Shaping an antibody interface against Campylobacter CtsX

The target is CtsX, a membrane protein of the Campylobacter transformation system, possibly represented here by a single domain. The site is a largely helical surface where aromatic and aliphatic side chains lie beside acidic ones.

Target sequence: MKIIYFKLLLCLSFMQAIDIENSTYDTALFYEKFILQPNYENALNLAKYFYQNKAYEEAIYWAIEANDFDLEQKEAWLIFINAKLKQGKYEHALKAKNEYEKLLGIDLE

Starting antibody Fv: VH: QVQLVQSGAEVKKPGSSVKVSCKASGYTGSPNKFNWVRQAPGQGLEWIGQIYTVFGDTNYNAKFQGRVTITVDKSTTTAYMELSSLRSEDTAVYFCAGLRRPSSDPYRDYWGQGTTVTVSS VL: DIQMTQSPSSLSASVGDRVTITCKASQDVFFGLAWYQQKPGKAPKFLIYYANRTAWGVPDRFSGSGSGTDFTLTISSLQPEDFATYFCQQRVFPTHTFGQGTKLEIK

Folding the sequences together gives this model.
């Protein structure tokens, strides 16, 4: 238990250096952009918006949608992980962190 | 040509559990998401939950939270829905559904044939 | 919870009629609204996604409109095979909520 939380806190320290900017865009505008051009960036912007507004289940949903467009880009993984942490779902966050490190470790090694 | 084939009908007693399977076949990749939907006799559609196969991450309708478990076996491309503590109100046809990726041609759902679960004394 | 309310719950129409069915969401679902057709004893069939885009293989007589909380499915010239129950569903939020359905019957 404590070893798992310590590793997760170290991962959180690394990944929380990535700034998730507060968006001033209306949700309707972001959703319209996604519908007109379904892609990673437009799905990610919905995930960011929901995360900033503490709508963590919605943020996770749209982070997953972004992952369907590009599994390797880090921002959607970070939103998923941080939203799970905010929900107190530490084992789920750790599982996602481990999957992402596996992806990075294969590429780095 | 994606096909979803579900397990056969089941008759269960109250308090027991049921596990319905949904096997995807007919294409080179598995669906990234499986949805489960049920329909009681003469009633509308009720969404039960979804699994995202990459992580095994699930979302459940709050009505079923604590009684439902959705899983996937990626090696056989088979999703499972297990509903415990069955009641007569759980008598329904249970459907699985897959979704094509958003970036493909016009969106296309594909549905299993349905599995009738009857809960009676 | 997001509630989806369809209107009417049933209607009767003749072949060739123009039919409209409405769906109202209890909160903003933007364009994330889908429509399904279901015939007795069959699985639902996807008709419309993103409020107004036609799914694969769906005839041109089916169209969707609306955004936000108010949505409409239109069948421009009713055919014999269109007598079915129609459902709306919001797909913006993690809980995918269905409307209660609209039964379209032959007059």
């Amino acid at each position: 238990m404590k070893i798992i939380y310590f590793k997760l806190l170290l991962c959180l320290s690394f990944m929380q250096a990535i700034d998730i900017e507060n968006s001033t865009y209306d949700t309707a505008l972001f959703y319209e952009k996604f519908i007109l051009q379904p892609n990673y960036e437009n799905a990610l912007n919905l995930a960011k918006y929901f995360y900033q507004n503490k709508a963590y289940e919605e943020a996770i949903y749209w982070a997953i949608e972004a992952n369907d467009f590009d599994l390797e880009q880090k921002e959607a993984w970070l939103i998923f992980i941080n939203a799970k942490l905010k929900q107190g779902k530490y084992e789920h966050a750790l599982k996602a962190k481990n999957e992402y490190e596996k992806l990075l470790g294969i590429d780095l090694e | 040509q994606v096909q979803l084939v579900q397990s056969g009908a089941e008759v269960k007693k109250p308090g027991s559990s049921v596990k319905v399977s949904c096997k995807a076949s007919g294409y080179t990749g598995s669906p990234n998401k499986f949805n489960w939907v049920r329909q009681a006799p003469g009633q509308g559609l009720e969404w039960i939950g979804q699994i995202y196969t990459v992580f095994g991450d699930t979302n459940y309708n709050a009505k079923f939270q604590g009684r439902v478990t959705i899983t996937v076996d990626k090696s056989t491309t088979t999703a499972y829905m297990e509903l415990s503590s069955l009641r007569s109100e759980d008598t329904a046809v249970y459907f699985c559904a897959g979704l094509r990726r958003p970036s493909s041609d016009p969106y296309r759902d594909y549905w299993g044939q349905g599995t009738t679960v009857t809960v009676s004394s | 919870d997001i509630q989806m309310t369809q209107s009417p719950s049933s209607l009767s129409a003749s072949v060739g009629d123009r039919v409209t069915i409405t769906c109202k969401a209890s909160q903003d679902v933007f364009f994330g609204l889908a429509w399904y057709q279901q015939k007795p004893g069959k699985a639902p069939k996807f008709l419309i996604y993103y409020a107004n885009r036609t799914a694969w293989g769906v005839p041109d007589r089916f169209s969707g409109s609306g955004s936000g909380t108010d949505f409409t499915l239109t069948i421009s010239s009713l055919q014999p095979e269109d007598f079915a129950t129609y459902f709306c569903q919001q797909r913006v939020f993690p809980t995918h909520t269905f409307g209660q359905g609209t039964k379209l019957e032959i007059k």

Numbering runs sequentially along each chain rather than following an antibody scheme. Every structure and outcome comes from modelling the interface, and nothing is measured. Each trial applies its swaps to the best design so far, initially the starting Fv.

1. Problem: What does heavy-chain K33N/S103M do to binding? Solution: It is predicted to weaken binding. Heavy-chain K33, in CDR-H1, forms salt bridges with target E65 and D68, whereas position 103, in CDR-H3, has no stable partner. The variant cannot be placed reliably. Losing a positive charge beside these carboxylates is the likelier cause, though neither swap is tested alone.

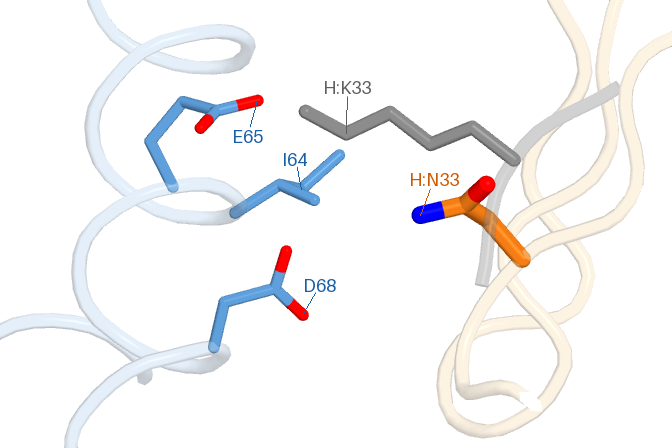
Heavy-chain K33N beside target I64, E65 and D68, with the old side chain gray, the new one orange and target residues blue. Throughout, dashed lines are the polar contacts of just the one model drawn; the discussion ignores those that don't recur across predictions.

2. Problem: Is heavy-chain S103T with light-chain F30W/Y50I/F93L an improvement or a regression? Solution: A large predicted regression. The light-chain swaps alter an aromatic in every CDR: F30 rests against target T27, A28 and Y31, Y50 against target F34 and I35, and F93 against target E58. Reshaping so much packing at once may spoil the fit, but no dependable pose emerges to show how.

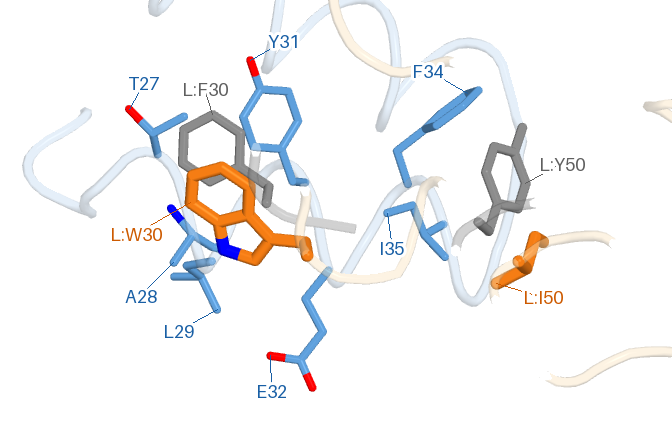
Light-chain F30W/Y50I near target T27, A28, Y31, F34 and I35.

3. Problem: Would heavy-chain N32D with light-chain R53E bind less well than the best design so far? Solution: Yes, less well, by prediction. Heavy-chain N32 hydrogen-bonds to target D68, and light-chain R53, in CDR-L2, to the backbone of target I35. The variant's placement is uncertain. Aspartate would probably repel D68, and glutamate cannot donate a hydrogen bond as arginine does.

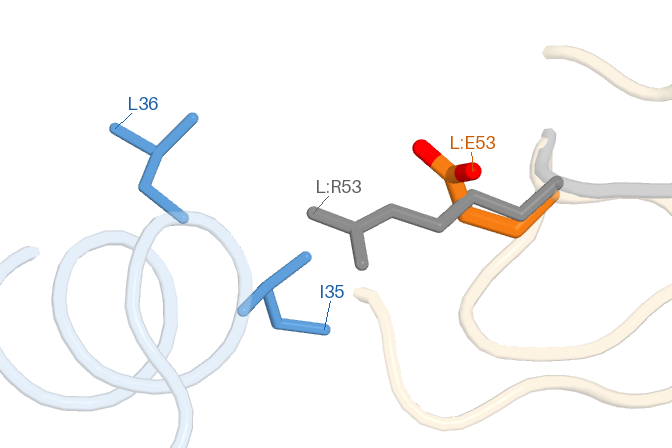
Light-chain R53E near target I35 and L36, overlaid on the earlier design's pose.

4. Problem: Evaluate the effect of heavy-chain S103N with light-chain F31P/Y50V on affinity. Solution: Computed affinity falls sharply. Light-chain F31, in CDR-L1, lies against target Y31, E32 and I35, and light-chain Y50 also covers I35. No clear pose remains. Proline and valine plausibly leave this greasy patch uncovered, and proline may also distort the loop.

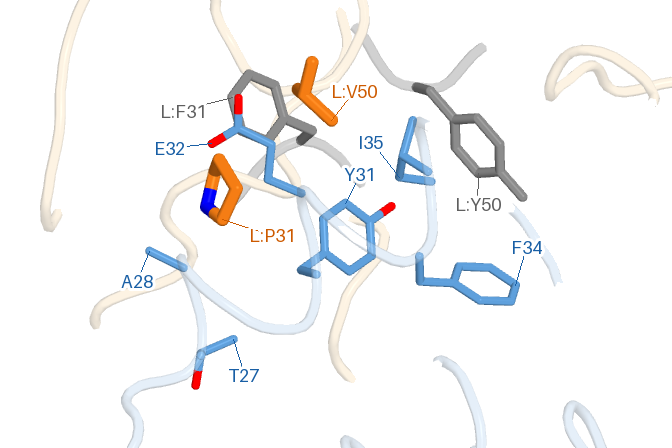
Light-chain F31P/Y50V near target Y31, E32, F34 and I35.

5. Problem: What does heavy-chain N32S with light-chain F30L/F31W do to binding? Solution: Nothing notable; predicted binding holds steady. Serine keeps the hydrogen bond to target D68. Leucine still meets target T27 and Y31 but gives up A28, which tryptophan picks up while keeping Y31 and I35 and leaving E32. Similar chemistry seems to cover similar ground, and the starting design stays.

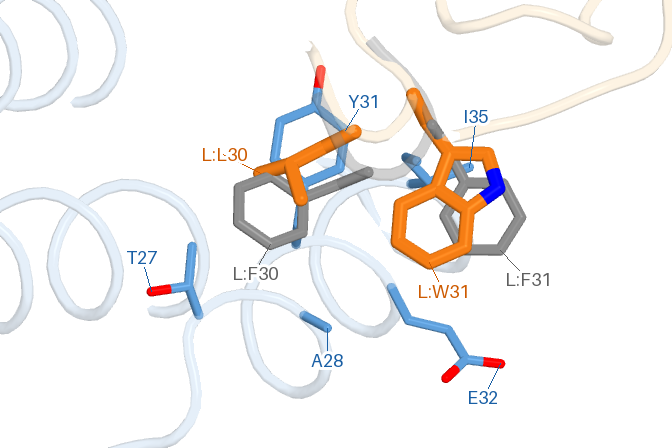
Light-chain F30L/F31W near target T27, A28, Y31, E32 and I35.

6. Problem: Is heavy-chain D57Y/S103G with light-chain F31Y/G32L an improvement or a regression? Solution: A predicted improvement. In CDR-H2, heavy-chain D57 touches target F80 and pairs with K84; tyrosine surrenders that salt bridge but spreads across target I60, I64, F80 and K84. Light-chain L32 settles against target Y31 and I35, where glycine only grazed Y31. Light-chain Y31 keeps just I35, and heavy-chain G103 has no lasting contact. The added hydrophobic burial probably outweighs the lost ion pair. All four swaps carry forward.

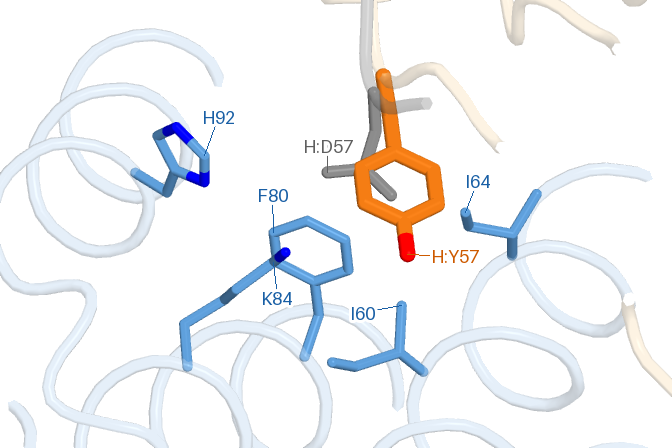
Heavy-chain D57Y among target I60, I64, F80, K84 and H92.

7. Problem: Would heavy-chain N32K/K33S/V54A with light-chain V92F bind less well than the best design so far? Solution: Yes, far less well in the model. Serine removes the charge facing target E65 and D68, although lysine arrives next door. Alanine shortens CDR-H2's reach toward target L71 and W77, and phenylalanine may crowd the place where CDR-L3 meets target Y31. Without a trustworthy pose, these remain possibilities.

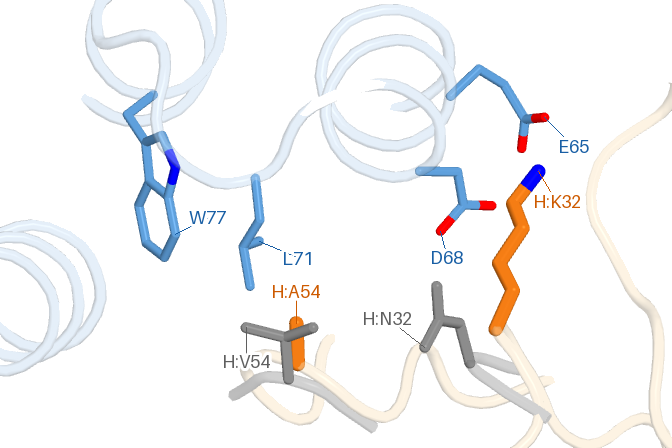
Heavy-chain N32K/V54A near target E65, D68, L71 and W77, overlaid on the earlier design's pose.

8. Problem: Evaluate the effect of heavy-chain N32K/G56L with light-chain R53Y on affinity. Solution: Predicted affinity increases. Heavy-chain K32 turns a hydrogen bond with target D68 into a salt bridge, this time with K33 still beside it. Light-chain Y53 keeps arginine's contacts with target I35, including the backbone hydrogen bond, and adds packing against P38. Heavy-chain L56, in CDR-H2, finds no regular partner. Nearby, heavy-chain Y52 gains a hydrogen bond to target N67, and heavy-chain F55 gains target I64 while leaving E99. Charge pairing and wider packing may both contribute, and all three swaps are kept.

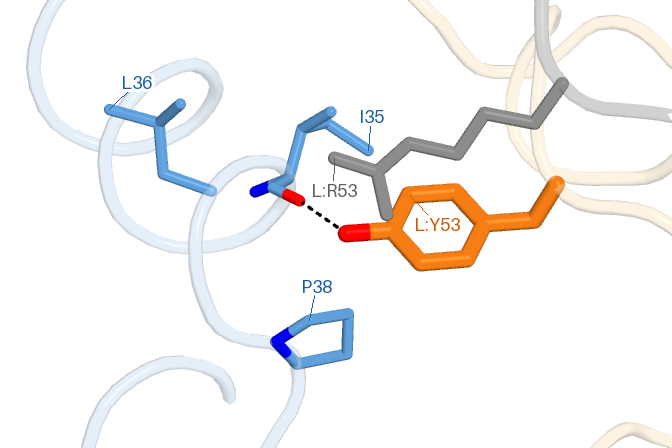
Light-chain R53Y beside target I35, L36 and P38.

9. Problem: What does heavy-chain V54Q/R101I with light-chain Y31M/Y50I do to binding? Solution: It greatly weakens predicted binding. Glutamine brings a polar group to the nonpolar spot by target L71 and W77, and isoleucine replaces the CDR-H3 arginine lying against target F69. Both light-chain rings cover target I35, and Y50 also meets target F34 and hydrogen-bonds to E65, a bond isoleucine cannot make. The model finds no convincing arrangement, so any of these changes could matter.

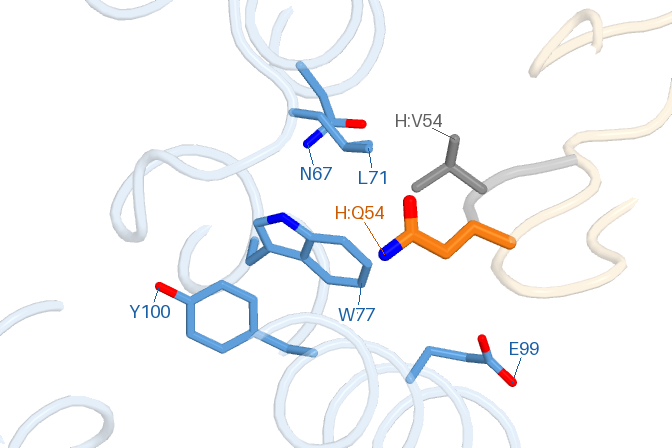
Heavy-chain V54Q near target N67, L71 and W77, overlaid on the earlier design's pose.

10. Problem: Is heavy-chain K33T/Y52I/Y57E with light-chain Y53K an improvement or a regression? Solution: A steep computed regression. Threonine loses the salt bridges to target E65 and D68, although heavy-chain K32 picks up E65. Isoleucine keeps target I64 but drops the hydrogen bonds to N67 and the D68 backbone. Glutamate pairs with target K84, abandoning the packing on I60, I64 and F80 and a hydrogen bond to target E57. Light-chain K53 retains only the backbone bond to target I35. The new ion pairs appear to be poor compensation.

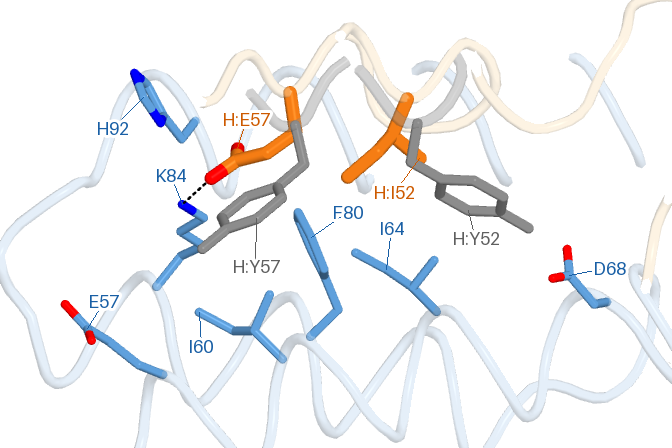
Heavy-chain Y52I/Y57E near target E57, I60, I64, D68, F80 and K84.

11. Problem: Would heavy-chain Y57G/G103Y/Y107Q with light-chain Y50W bind less well than the best design so far? Solution: Yes, it is expected to bind much less well. Glycine strips away the ring covering target I60, I64 and F80, while position 103 gains bulk near target F69. Heavy-chain Y107, in CDR-H3, hydrogen-bonds to target E65 and D68, and light-chain Y50 to E65. Glutamine and tryptophan may not put their donors in the same places, but the pose is too uncertain to check.

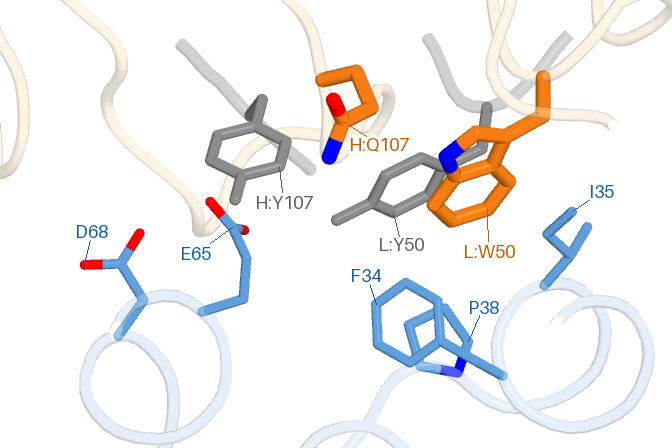
Light-chain Y50W and heavy-chain Y107Q near target F34, I35, E65 and D68.

12. Problem: Evaluate the effect of heavy-chain K33R/Y52I/F55V with light-chain Y53R on affinity. Solution: Modelled affinity decreases. Heavy-chain R33 preserves the salt bridges to target E65 and D68, though heavy-chain K32 loses its own. Isoleucine touches target Y61 and I64 but forfeits tyrosine's hydrogen bonds, and valine keeps target I64 and W77 but misses N67 and F80. Heavy-chain V54 and Y57 lose target W77 and F80 respectively, and light-chain R53 misses target P38. Thinner aromatic packing probably explains the decline.

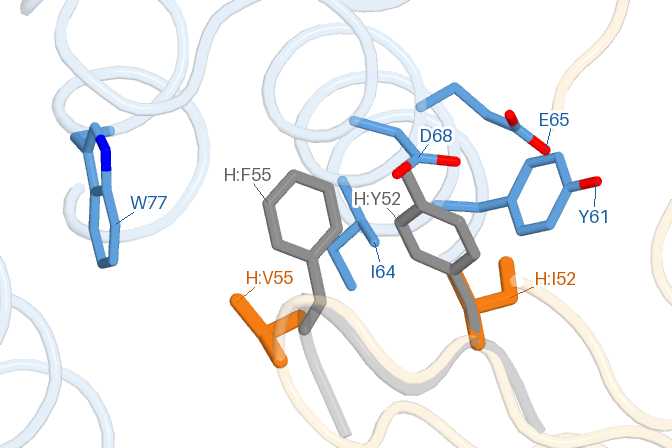
Heavy-chain Y52I/F55V near target Y61, I64, D68 and W77, with the old binder overlaid on the new pose.

13. Problem: What does heavy-chain K33G/F55H with light-chain Y31H do to binding? Solution: Predicted binding weakens markedly. Both histidines retain their predecessors' packing, and heavy-chain H55 even hydrogen-bonds to target N67. Glycine, however, loses target E65 and D68. The binder shifts, heavy-chain Y52 leaves N67, and light-chain Y53 loses its backbone bond to target I35. This suggests that the charge at heavy-chain 33 helps hold the pose, though the more polar rings may also cost something.

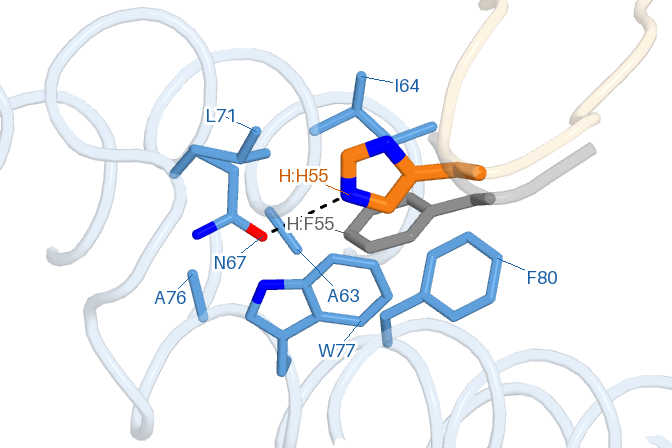
Heavy-chain F55H among target I64, N67, L71, W77 and F80.

14. Problem: Is heavy-chain S104N with light-chain F30K an improvement or a regression? Solution: An improvement, as computed. In CDR-H3, asparagine brushes target F69, where serine had no stable contact. Light-chain K30 keeps target Y31 but leaves T27. Around them, heavy-chain R101 gains a salt bridge to target D68, light-chain Y31 reaches target Y31, and light-chain L32 moves from that residue to target Y61. The swaps' own contacts explain little, so the benefit may be indirect. Both carry forward.

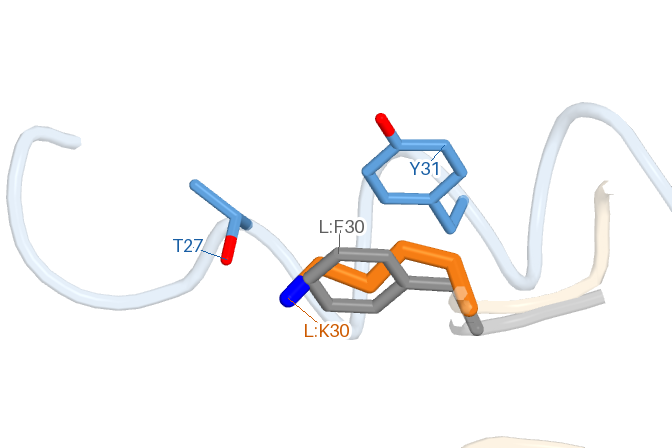
Light-chain F30K beside target T27 and Y31.

15. Problem: Would heavy-chain Y52V with light-chain N52L/F93S bind less well than the best design so far? Solution: Yes, the model has it binding less well. Valine holds target I64 but loses N67, serine lets go of target E57 and Y61, and light-chain position 52, in CDR-L2, only skims target I35 either way. Heavy-chain R101 also loses its salt bridge, and light-chain packing on target Y31 and I35 thins. The small side chains seem unable to span what the rings cover.

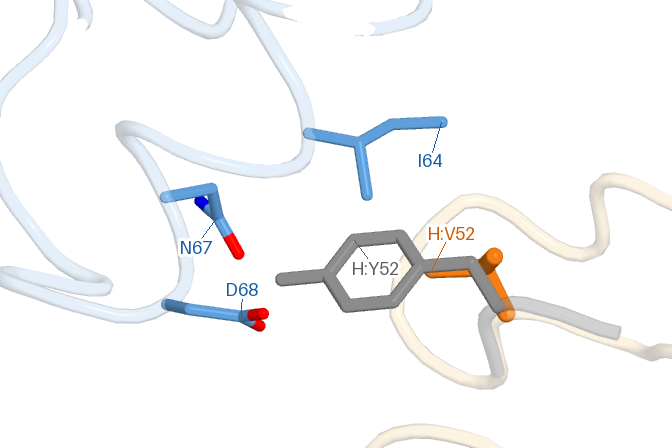
Heavy-chain Y52V near target I64, N67 and D68.

16. Problem: Evaluate the effect of heavy-chain L56G/D109E with light-chain K30H/F93S on affinity. Solution: Predicted affinity drops steeply. Light-chain S93 keeps target Y61 but loses E57, and light-chain H30 still meets target Y31. Heavy-chain position 56 loses a glancing contact with target H92, and position 109, in CDR-H3, stays clear of the target. Heavy-chain Y52 and F55 both leave target N67, while F55 gains A96. Glycine may loosen CDR-H2, but the contacts only partly explain so large a fall.

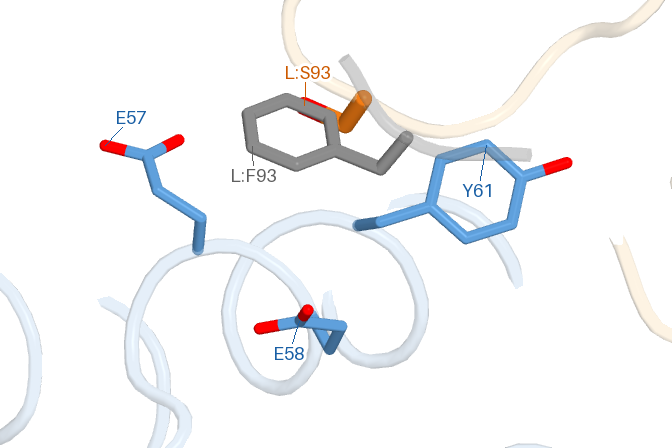
Light-chain F93S near target E57, E58 and Y61.

The best design overall comes from trial 14, with a confidently modelled interface and far better predicted binding than the start. It carries heavy-chain N32K/G56L/D57Y/S103G/S104N and light-chain F30K/F31Y/G32L/R53Y.

Final design: VH: QVQLVQSGAEVKKPGSSVKVSCKASGYTGSPKKFNWVRQAPGQGLEWIGQIYTVFLYTNYNAKFQGRVTITVDKSTTTAYMELSSLRSEDTAVYFCAGLRRPGNDPYRDYWGQGTTVTVSS VL: DIQMTQSPSSLSASVGDRVTITCKASQDVKYLLAWYQQKPGKAPKFLIYYANYTAWGVPDRFSGSGSGTDFTLTISSLQPEDFATYFCQQRVFPTHTFGQGTKLEIK

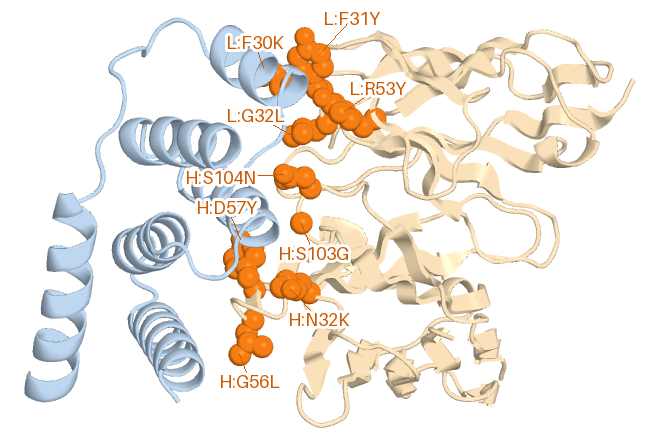
The final complex, with the target pale blue, the binder pale orange and side chains that differ from the start as orange spheres.

What does this target want? Since swaps always come in groups, each preference is an inference. The predictions favor positive charge at heavy-chain 33, facing target E65 and D68, supported by heavy-chain R101 and Y107. Heavy-chain K32 ends up against target L71, so its salt bridge seems dispensable. Over target I60, I64, N67, L71, W77 and F80, they favor a broad, mostly aromatic CDR-H2, with tyrosines at 52 and 57, valine at 54 and phenylalanine at 55.

On the light chain, they favor tyrosines at 50 and 53, combining packing and hydrogen bonding around target I35. They also favor an aromatic at 31, leucine at 32 and phenylalanine at 93, together covering target Y31, I35 and Y61. Position 30 need not be aromatic.

The predictions disfavor neutralizing heavy-chain 33, putting acids opposite target D68 or the I35 backbone, replacing light-chain Y50, and shrinking the rings at heavy-chain 52, 55 and 57 or light-chain 93.